The target is an antitoxin Xre/MbcA/ParS-like toxin-binding domain-containing protein from Rhodobacterales, possibly just one domain of it: MINKPTGGTSRANHERDGSGLTDLCARLVQKYVLDCQKFSAFYTGTATRPVWDRILNEVTGNEELAAEFSMRPQPYFDGQSIVSHCTTQEGIQAVEGFLTQVEYGVYA

The starting binder is an antibody Fv: VH: QVQLVQSGAEVKKPGASVKVSCKAFGYTSDKDFSHWVRQAPGQGLEWVGWIKIGDGATNYAQKFQGRVTMTRDTSISTAYMELSRLRSDDTAVYYCARIGFGIEYFDPNNYWGQGTMVTVSS VL: DIQMTQSPSSVSASVGDRVTIACRASQSNNGKANWYQQRPGKAPQLLISASKALQSGVPSRFSGSGSGTDFTLTINSLQPEDFATYYCQQNDGESKTFGGGTKLEIK

Folding the sequences together gives this model.
Amino acid sequence: MINKPTGGTSRANHERDGSGLTDLCARLVQKYVLDCQKFSAFYTGTATRPVWDRILNEVTGNEELAAEFSMRPQPYFDGQSIVSHCTTQEGIQAVEGFLTQVEYGVYA
Amino acid sequence: QVQLVQSGAEVKKPGASVKVSCKAFGYTSDKDFSHWVRQAPGQGLEWVGWIKIGDGATNYAQKFQGRVTMTRDTSISTAYMELSRLRSDDTAVYYCARIGFGIEYFDPNNYWGQGTMVTVSS
Amino acid sequence: DIQMTQSPSSVSASVGDRVTIACRASQSNNGKANWYQQRPGKAPQLLISASKALQSGVPSRFSGSGSGTDFTLTINSLQPEDFATYYCQQNDGESKTFGGGTKLEIK
């Protein structure tokens, strides 16, 4: 979330010096690090690596697309990503069922 | 963007065969499926089957097993559906479709041909 | 074999009305259903996927709900262009099964 300067008096003497931008960038970097950690766990996890391999080999054929696809919010999962959904065994099973539909052109 | 153009209407006698073509224009993928759906006059939609563009694998509705054959020619981006031993109740509009998950978008692909009327009458 | 039963088979309504179409699957497959719209003389078009997700460009007056075996399509504030036939659809393994359709006629 971007912190806005106030429209009047306030802590105006330092709120416009770029420290708000620096804090936002730091938070964005931290968010990306956390997302990468989630993806890394998905990619290397014993239970989830077969899901990654399946997405790469059967759905996208491209590692960059497979990573984006696995992290993208999915309407099928009410806005959760595949990576986030795969944090439980029930979620893994649901994702495997979803991928079957995608792979055989019957999702919709 | 994909546009699907089907072959023209056919009139056939019972016992004959018909082969409907569906040519794709625009970007396609080896992972795409060409679905076929038919609709008899005044009636609902009936799924006939699919063919996977990349390897030619097929899956047919049980009702059509032994009478339908789906093929494709990737060099001209064309899928085919052939229905043999035609009966009068095979009279329908036959649609090809690319429907299902689209990798480039958040929502599924939804591309349909214009339909091909097949009339079977004695 | 999954069979999809739609009701009603037809409905007559006025512009501005709220219309609800029901669909029941004979088995709980994956608990999701799709909805298609077919205008007269046109190919069908996907309207809603995964029971609730509107296809891009579909007006917000359309909504879908349901899970298990029972699904509904709702049209709020019916418009003249909504005059069409609506089909529910479910995947049966690697196959597709359509409901019988509901014809929506304008009064």
């Amino acid at each position: 979330m971007i912190n806005k300067p106030t429209g009047g008096t306030s802590r105006a003497n330092h709120e416009r010096d770029g420290s708000g931008l620096t804090d936002l960038c730091a938070r964005l970097v931290q968010k990306y690090v956390l997302d990468c950690q989630k993806f890394s766990a998905f990619y290397t996890g014993t239970a989830t690596r077969p899901v990654w391999d399946r997405i790469l080999n059967e759905v996208t054929g491209n590692e960059e697309l497979a990573a984006e696809f696995s992290m993208r919010p999915q309407p099928y999962f009410d806005g959760q990503s595949i990576v986030s959904h795969c944090t439980t065994q029930e979620g893994i099973q649901a994702v495997e069922g979803f991928l079957t539909q995608v792979e055989y052109g019957v999702y919709a | 963007q994909v546009q699907l153009v089907q072959s023209g209407a056919e009139v056939k006698k019972p016992g004959a065969s018909v082969k409907v073509s569906c040519k794709a224009f625009g970007y396609t993928s080896d992972k795409d499926f060409s679905h076929w759906v038919r609709q008899a006059p005044g009636q609902g939609l009936e799924w006939v089957g699919w063919i996977k563009i990349g390897d030619g694998a097929t899956n047919y509705a049980q009702k059509f097993q032994g009478r339908v054959t789906m093929t494709r020619d990737t060099s001209i981006s064309t899928a085919y559906m052939e229905l043999s031993r035609l009966r009068s109740d095979d009279t329908a509009v036959y649609y090809c479709a690319r429907i299902g998950f689209g990798i480039e978008y958040f929502d599924p692909n939804n591309y349909w041909g214009q339909g091909t009327m097949v009339t079977v009458s004695s | 074999d999954i069979q999809m039963t739609q009701s009603p088979s037809s409905v007559s309504a006025s512009v501005g009305d709220r219309v609800t179409i029901a669909c029941r699957a004979s088995q709980s497959n994956n608990g999701k259903a799709n909805w298609y719209q077919q205008r007269p003389g046109k190919a069908p078009q996907l309207l809603i996927s995964a029971s609730k997700a509107l296809q891009s460009g579909v007006p917000s007056r359309f909504s879908g709900s349901g899970s298990g075996t029972d699904f509904t399509l709702t049209i709020n504030s019916l418009q003249p262009e909504d005059f069409a036939t609506y089909y529910c659809q479910q995947n049966d393994g690697e196959s597709k099964t359509f409901g019988g359709g509901t014809k929506l006629e304008i009064k």

The site combines helical residues, including Val59, Phe69, Phe98, Gln101 and Tyr104, with a loop spanning Arg72 to Asp78 and the tail from Gly105 to Ala108. Target residues have no prefix; the binder's heavy and light chains are marked H: and L:, each numbered sequentially. All structures and binding outcomes here are computed, not measured.

Q: What does L:Ala53→Val do in CDR-L2?

A: The calculation strongly disfavors it. Alanine rests against Pro75, whereas the valine variant cannot be placed reliably on the target. A branched side chain may crowd this spot. The start remains the working design.

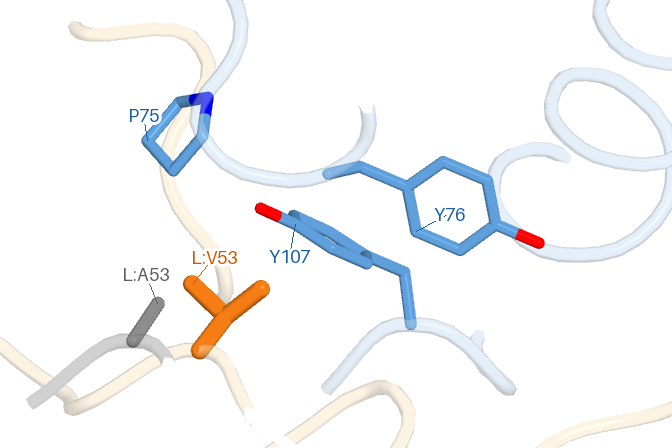
L:Ala53→Val beside Pro75, Tyr76 and Tyr107, with the old side chain gray, the new one orange and target residues blue. Throughout, dashed lines are the polar contacts of just the one model drawn; only those that persist from model to model count as bonds in the text.

Q: How does L:Gly93→Leu fare in CDR-L3?

A: This variant is expected to be a much weaker binder. Glycine only grazes Val106, and leucine yields no dependable model of the complex. The loop may need glycine's small size or backbone freedom.

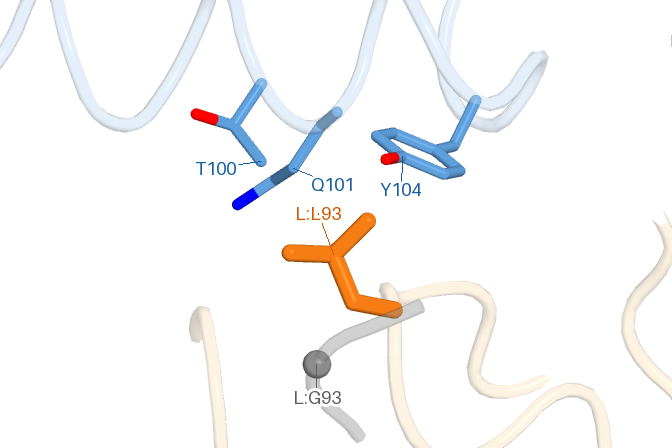
L:Gly93→Leu near Thr100, Gln101 and Tyr104.

Q: What about L:Ala50→Val in CDR-L2 together with L:Glu94→Arg in CDR-L3?

A: The pair is strongly favored and becomes the working design. Valine keeps alanine's contact with Tyr76 and also reaches Pro75 and Tyr107. Glutamate lay against Tyr104, while arginine, opposite in charge, only brushes Tyr104 and Val106. Elsewhere, L:Asn91 settles against Gln101 and H:Tyr105 loses its backbone hydrogen bond to Arg72. This variant alone cannot show which replacement helps.

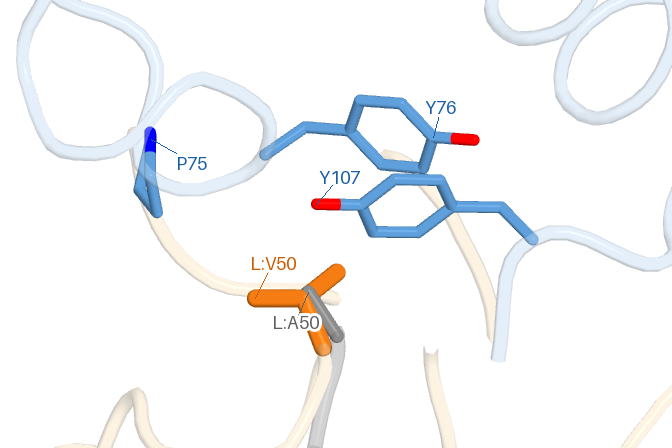
L:Ala50→Val with Pro75, Tyr76 and Tyr107.

Q: What happens with H:His35→Gly in CDR-H1 plus H:Phe106→Tyr in CDR-H3?

A: Much weaker binding is expected. Histidine's hydrogen bond to the Gly105 backbone and phenylalanine's contact with Arg72 disappear, and neither new residue engages the target steadily. H:Phe101 also leaves Phe69 and Phe98, and H:Pro108 leaves Tyr107. The hydrophobic packing seems to loosen, though neither replacement can be blamed alone.

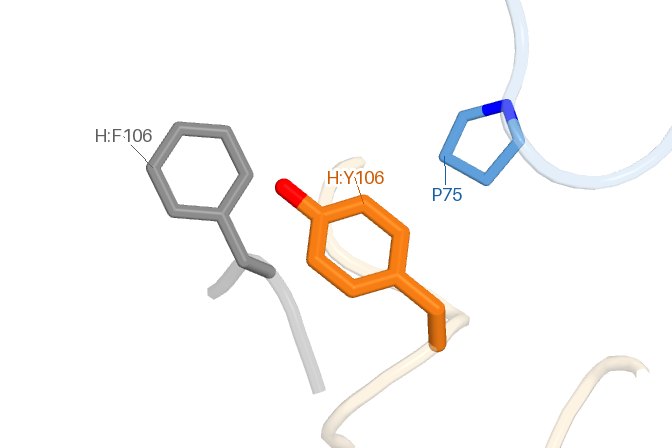
H:Phe106→Tyr near Pro75, with the old binder laid onto the new pose.

Q: What is the effect of L:Asn91→Leu in CDR-L3?

A: It is strongly disfavored by the calculation. Asparagine lies against Gln101 and Val106, hydrogen-bonding to the former and to the backbone of the latter. Leucine is similar in size but its side chain can form neither bond, which may be why no reliable pose emerges.

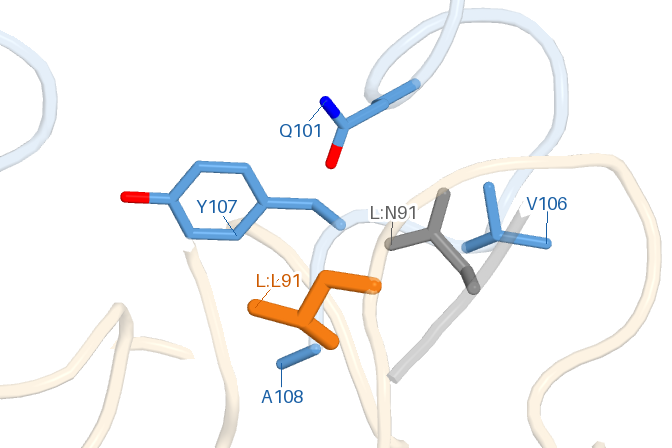
L:Asn91→Leu laid onto the earlier design's pose, with Gln101, Val106, Tyr107 and Ala108.

Q: What follows from the reversion L:Val50→Ala?

A: The calculation favors it, and it is carried forward. Alanine touches only Tyr76, giving up Pro75 and Tyr107, while H:Phe33 gains contact with Glu103. Valine's extra reach apparently brings no benefit. Since L:Arg94 is now the only difference from the start, the earlier gain can be credited to it, although its contacts do not explain why.

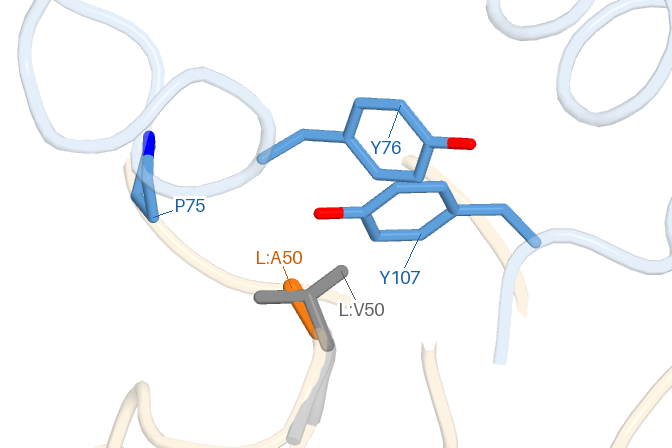
L:Val50→Ala with Pro75, Tyr76 and Tyr107.

Q: How does H:Phe106→Gly fare in CDR-H3?

A: This variant is expected to be a stronger binder and becomes the working design. By this stage the phenylalanine has no steady target contact, and glycine merely skims Arg72. Removing a bulky ring may let the loop settle more easily.

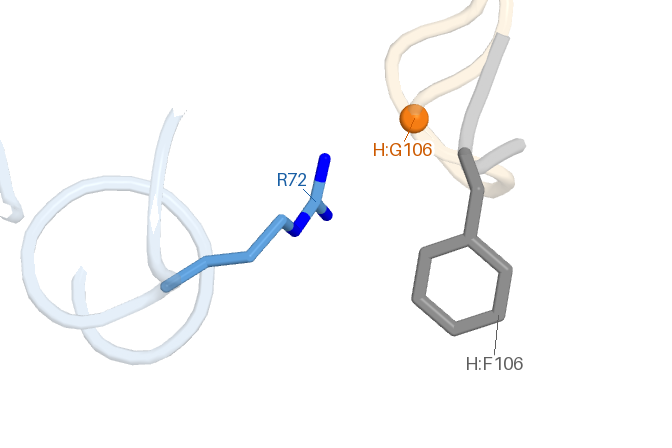
H:Phe106→Gly beside Arg72.

Q: And L:Lys52→Tyr in CDR-L2?

A: It is disfavored by the calculation. Lysine forms a salt bridge with Asp78, which the neutral tyrosine hardly reaches. L:Lys32 takes up a bridge to Asp78, but L:Asn30 loses its hydrogen bond to Gln101, so the compensation appears incomplete.

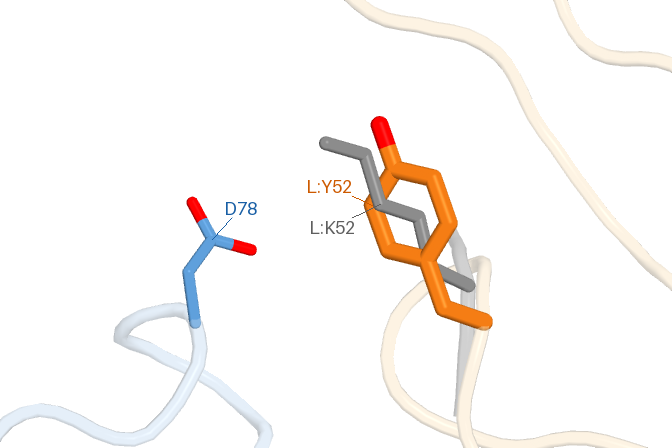
L:Lys52→Tyr beside Asp78.

Q: What does L:Asn34→Tyr do in CDR-L1?

A: A much weaker binder is expected. Asparagine hydrogen-bonds to the Tyr107 backbone and touches Ala108. Tyrosine lies against both but lacks that bond, and H:Pro108 loses contact with Tyr107. A large ring seems a poor substitute for a compact polar group beside the tail.

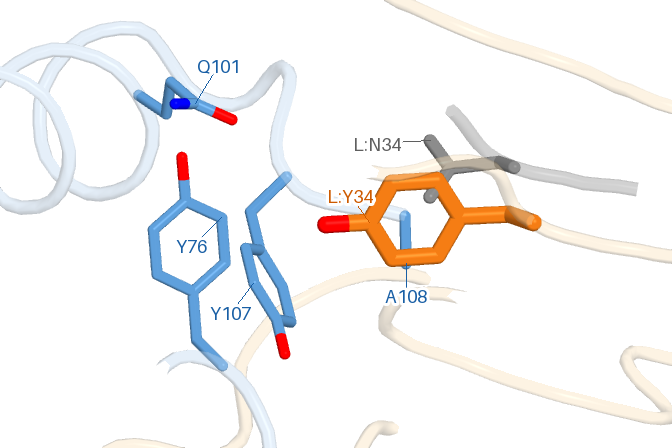
L:Asn34→Tyr among Tyr76, Gln101, Tyr107 and Ala108.

Q: What comes of H:Ile99→Thr in CDR-H3?

A: Predicted binding is about the same, so isoleucine stays. It sits against Ala108, while the smaller threonine only grazes Gly105 and Ala108. H:Lys31 gains a hydrogen bond to the Glu58 backbone as H:Trp50 loses one to the Tyr104 backbone, changes that may offset each other.

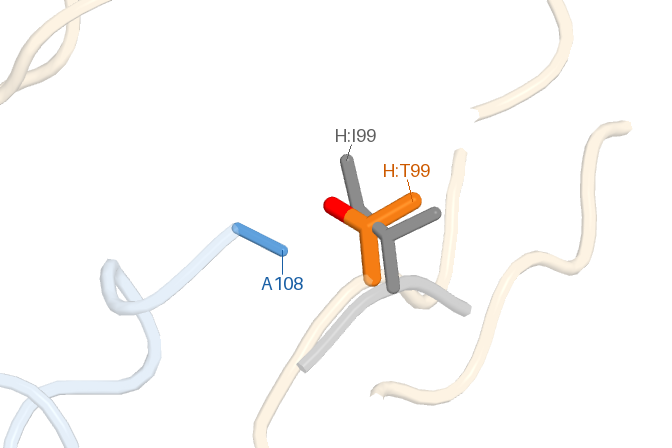
H:Ile99→Thr beside Ala108.

Q: How about the neighboring replacement, H:Gly100→Ala?

A: The calculation is essentially indifferent, and glycine stays. Neither residue has a steady target contact, and the added methyl group appears to be tolerated.

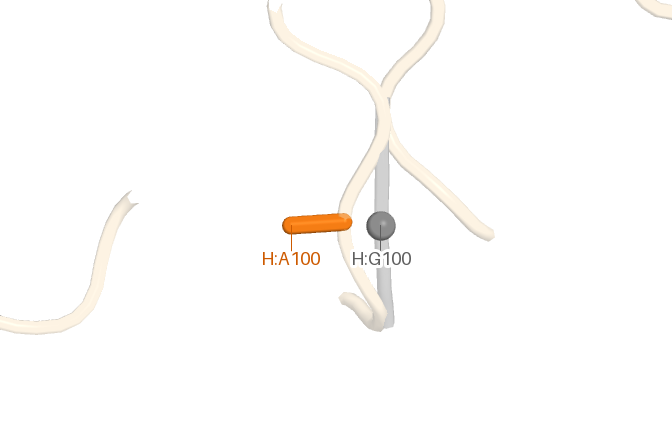
H:Gly100→Ala, with no target residue close enough to be drawn.

Q: What happens with L:Arg94→Gly in CDR-L3?

A: The calculation strongly disfavors it. In the working design arginine rests on Tyr104, whereas glycine scarcely meets Tyr104 or Val106. L:Asn34 loses its bond to the Tyr107 backbone and L:Asn91 its packing against Gln101, although L:Asn30 gains a hydrogen bond to Tyr76. Because glutamate also reached Tyr104 yet fared much worse, arginine's charge or shape may matter beyond simple contact.

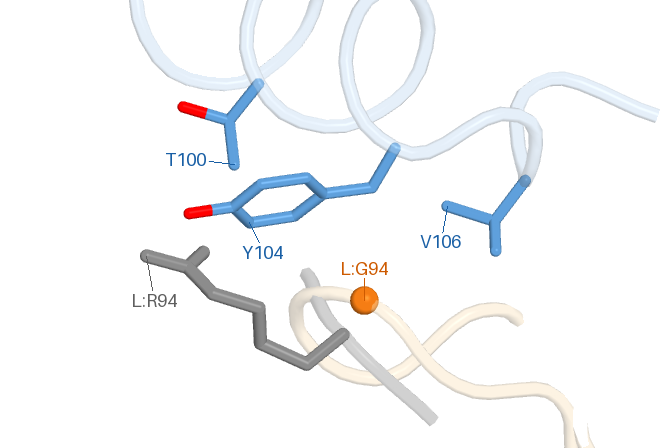
L:Arg94→Gly near Thr100, Tyr104 and Val106.

Q: What does the framework replacement L:Ser49→Thr do?

A: Expected binding is little changed, and serine stays. Threonine's extra methyl group turns a glancing contact with Tyr107 into a fuller one, and H:Glu104 now meets Leu65, but the added packing brings no clear advantage.

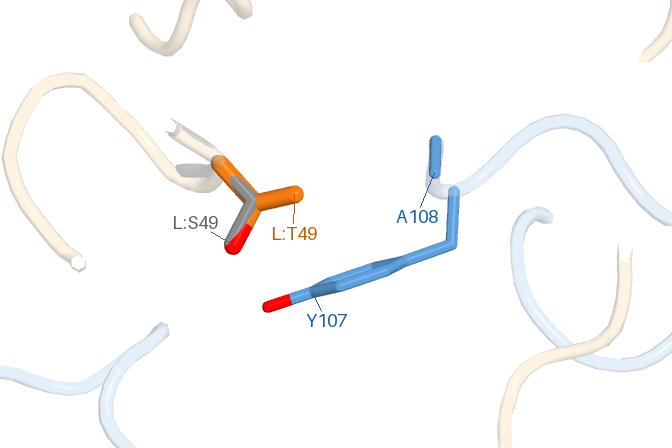
L:Ser49→Thr beside Tyr107 and Ala108.

Q: How do L:Lys32→Pro in CDR-L1 and L:Arg94→Lys in CDR-L3 fare together?

A: They are expected to give a much weaker binder. Proline still touches Tyr76 but has no donor for the hydrogen bond to its backbone. L:Lys94 keeps the positive charge and the Tyr104 contact. L:Ala50 shifts from Tyr76 to Pro75, and L:Asn30 loses its bond to Gln101. A disturbed CDR-L1 is plausible, but the two effects are not separated.

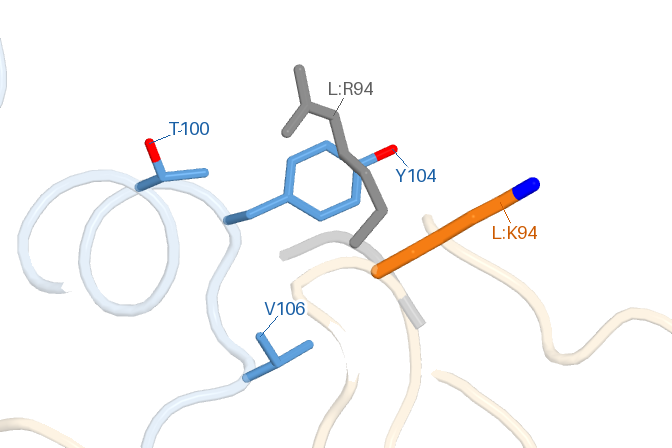
L:Arg94→Lys near Thr100, Tyr104 and Val106.

Q: What is the effect of H:Phe101→Trp in CDR-H3?

A: This variant is disfavored by the calculation. Both rings nestle among Phe69, Phe98, Val102 and Tyr107, but with tryptophan H:Ile103 loses contact with Val59. The larger ring may nudge the loop out of place.

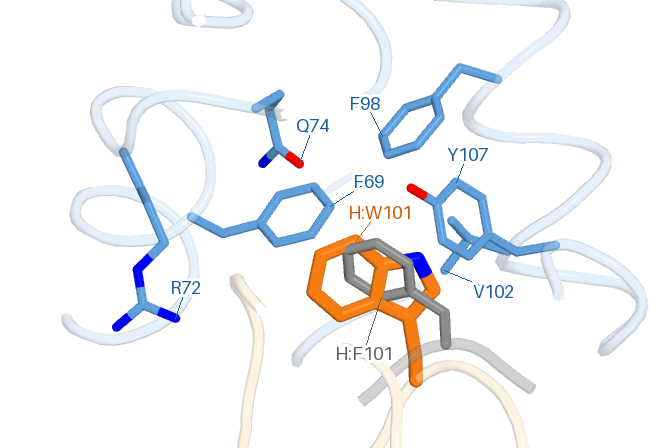
H:Phe101→Trp among Phe69, Arg72, Gln74, Phe98, Val102 and Tyr107.

Q: What about H:Trp50→Met in CDR-H2 with L:Asn91→Ser in CDR-L3?

A: The calculation strongly disfavors the pair. Tryptophan lies against Tyr104 and hydrogen-bonds to its backbone, while methionine only brushes it. The shorter serine keeps asparagine's Val106 interactions but loses Gln101, as does L:Asn30. Either replacement, or both, could be responsible.

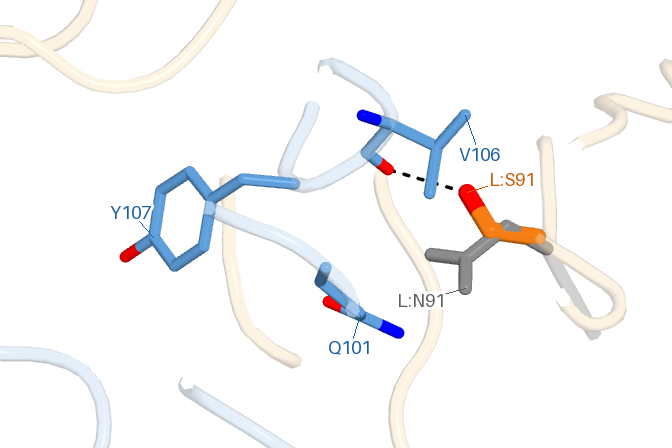
L:Asn91→Ser with Gln101, Val106 and Tyr107.

Q: Which design ranks highest overall?

A: The design carrying L:Glu94→Arg and H:Phe106→Gly has a confidently predicted interface and is expected to be a much stronger binder than the start: VH: QVQLVQSGAEVKKPGASVKVSCKAFGYTSDKDFSHWVRQAPGQGLEWVGWIKIGDGATNYAQKFQGRVTMTRDTSISTAYMELSRLRSDDTAVYYCARIGFGIEYGDPNNYWGQGTMVTVSS VL: DIQMTQSPSSVSASVGDRVTIACRASQSNNGKANWYQQRPGKAPQLLISASKALQSGVPSRFSGSGSGTDFTLTINSLQPEDFATYYCQQNDGRSKTFGGGTKLEIK

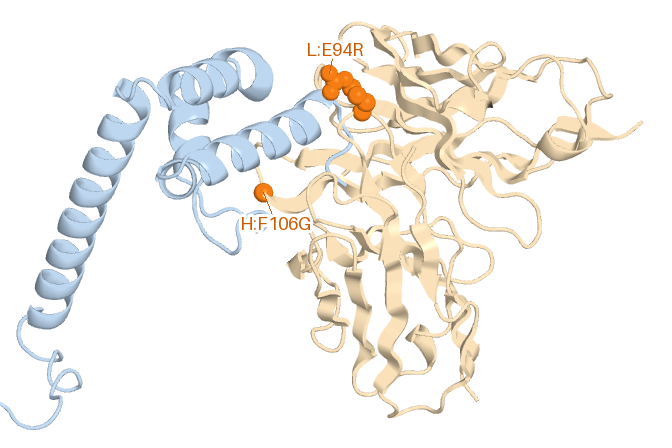
The whole final complex, with the target pale blue, the binder pale orange and side chains that differ from the start as orange spheres.

Q: What does this target want from a binder?

A: The predictions favor a polar grip on the backbone of the target's tail, supplied by H:His35, L:Asn34, L:Tyr36, L:Asn91 and L:Lys96, with L:Asn30 and L:Asn91 also bonding to Gln101. They favor phenylalanine over tryptophan at H:101 for the hydrophobic patch around Phe69 and Phe98, with H:Ile103 alongside. H:Trp50 and L:Arg94 meet Tyr104, while L:Lys32 and L:Lys52 hold the Tyr76 backbone and Asp78, respectively.

Small residues are preferred at several positions: alanine at L:50 and L:53, and glycine at L:93 and H:106. The predictions argue against adding bulk there, trading the hydrogen-bonding asparagines for hydrophobic or aromatic side chains, or giving up L:Lys52 or L:Arg94.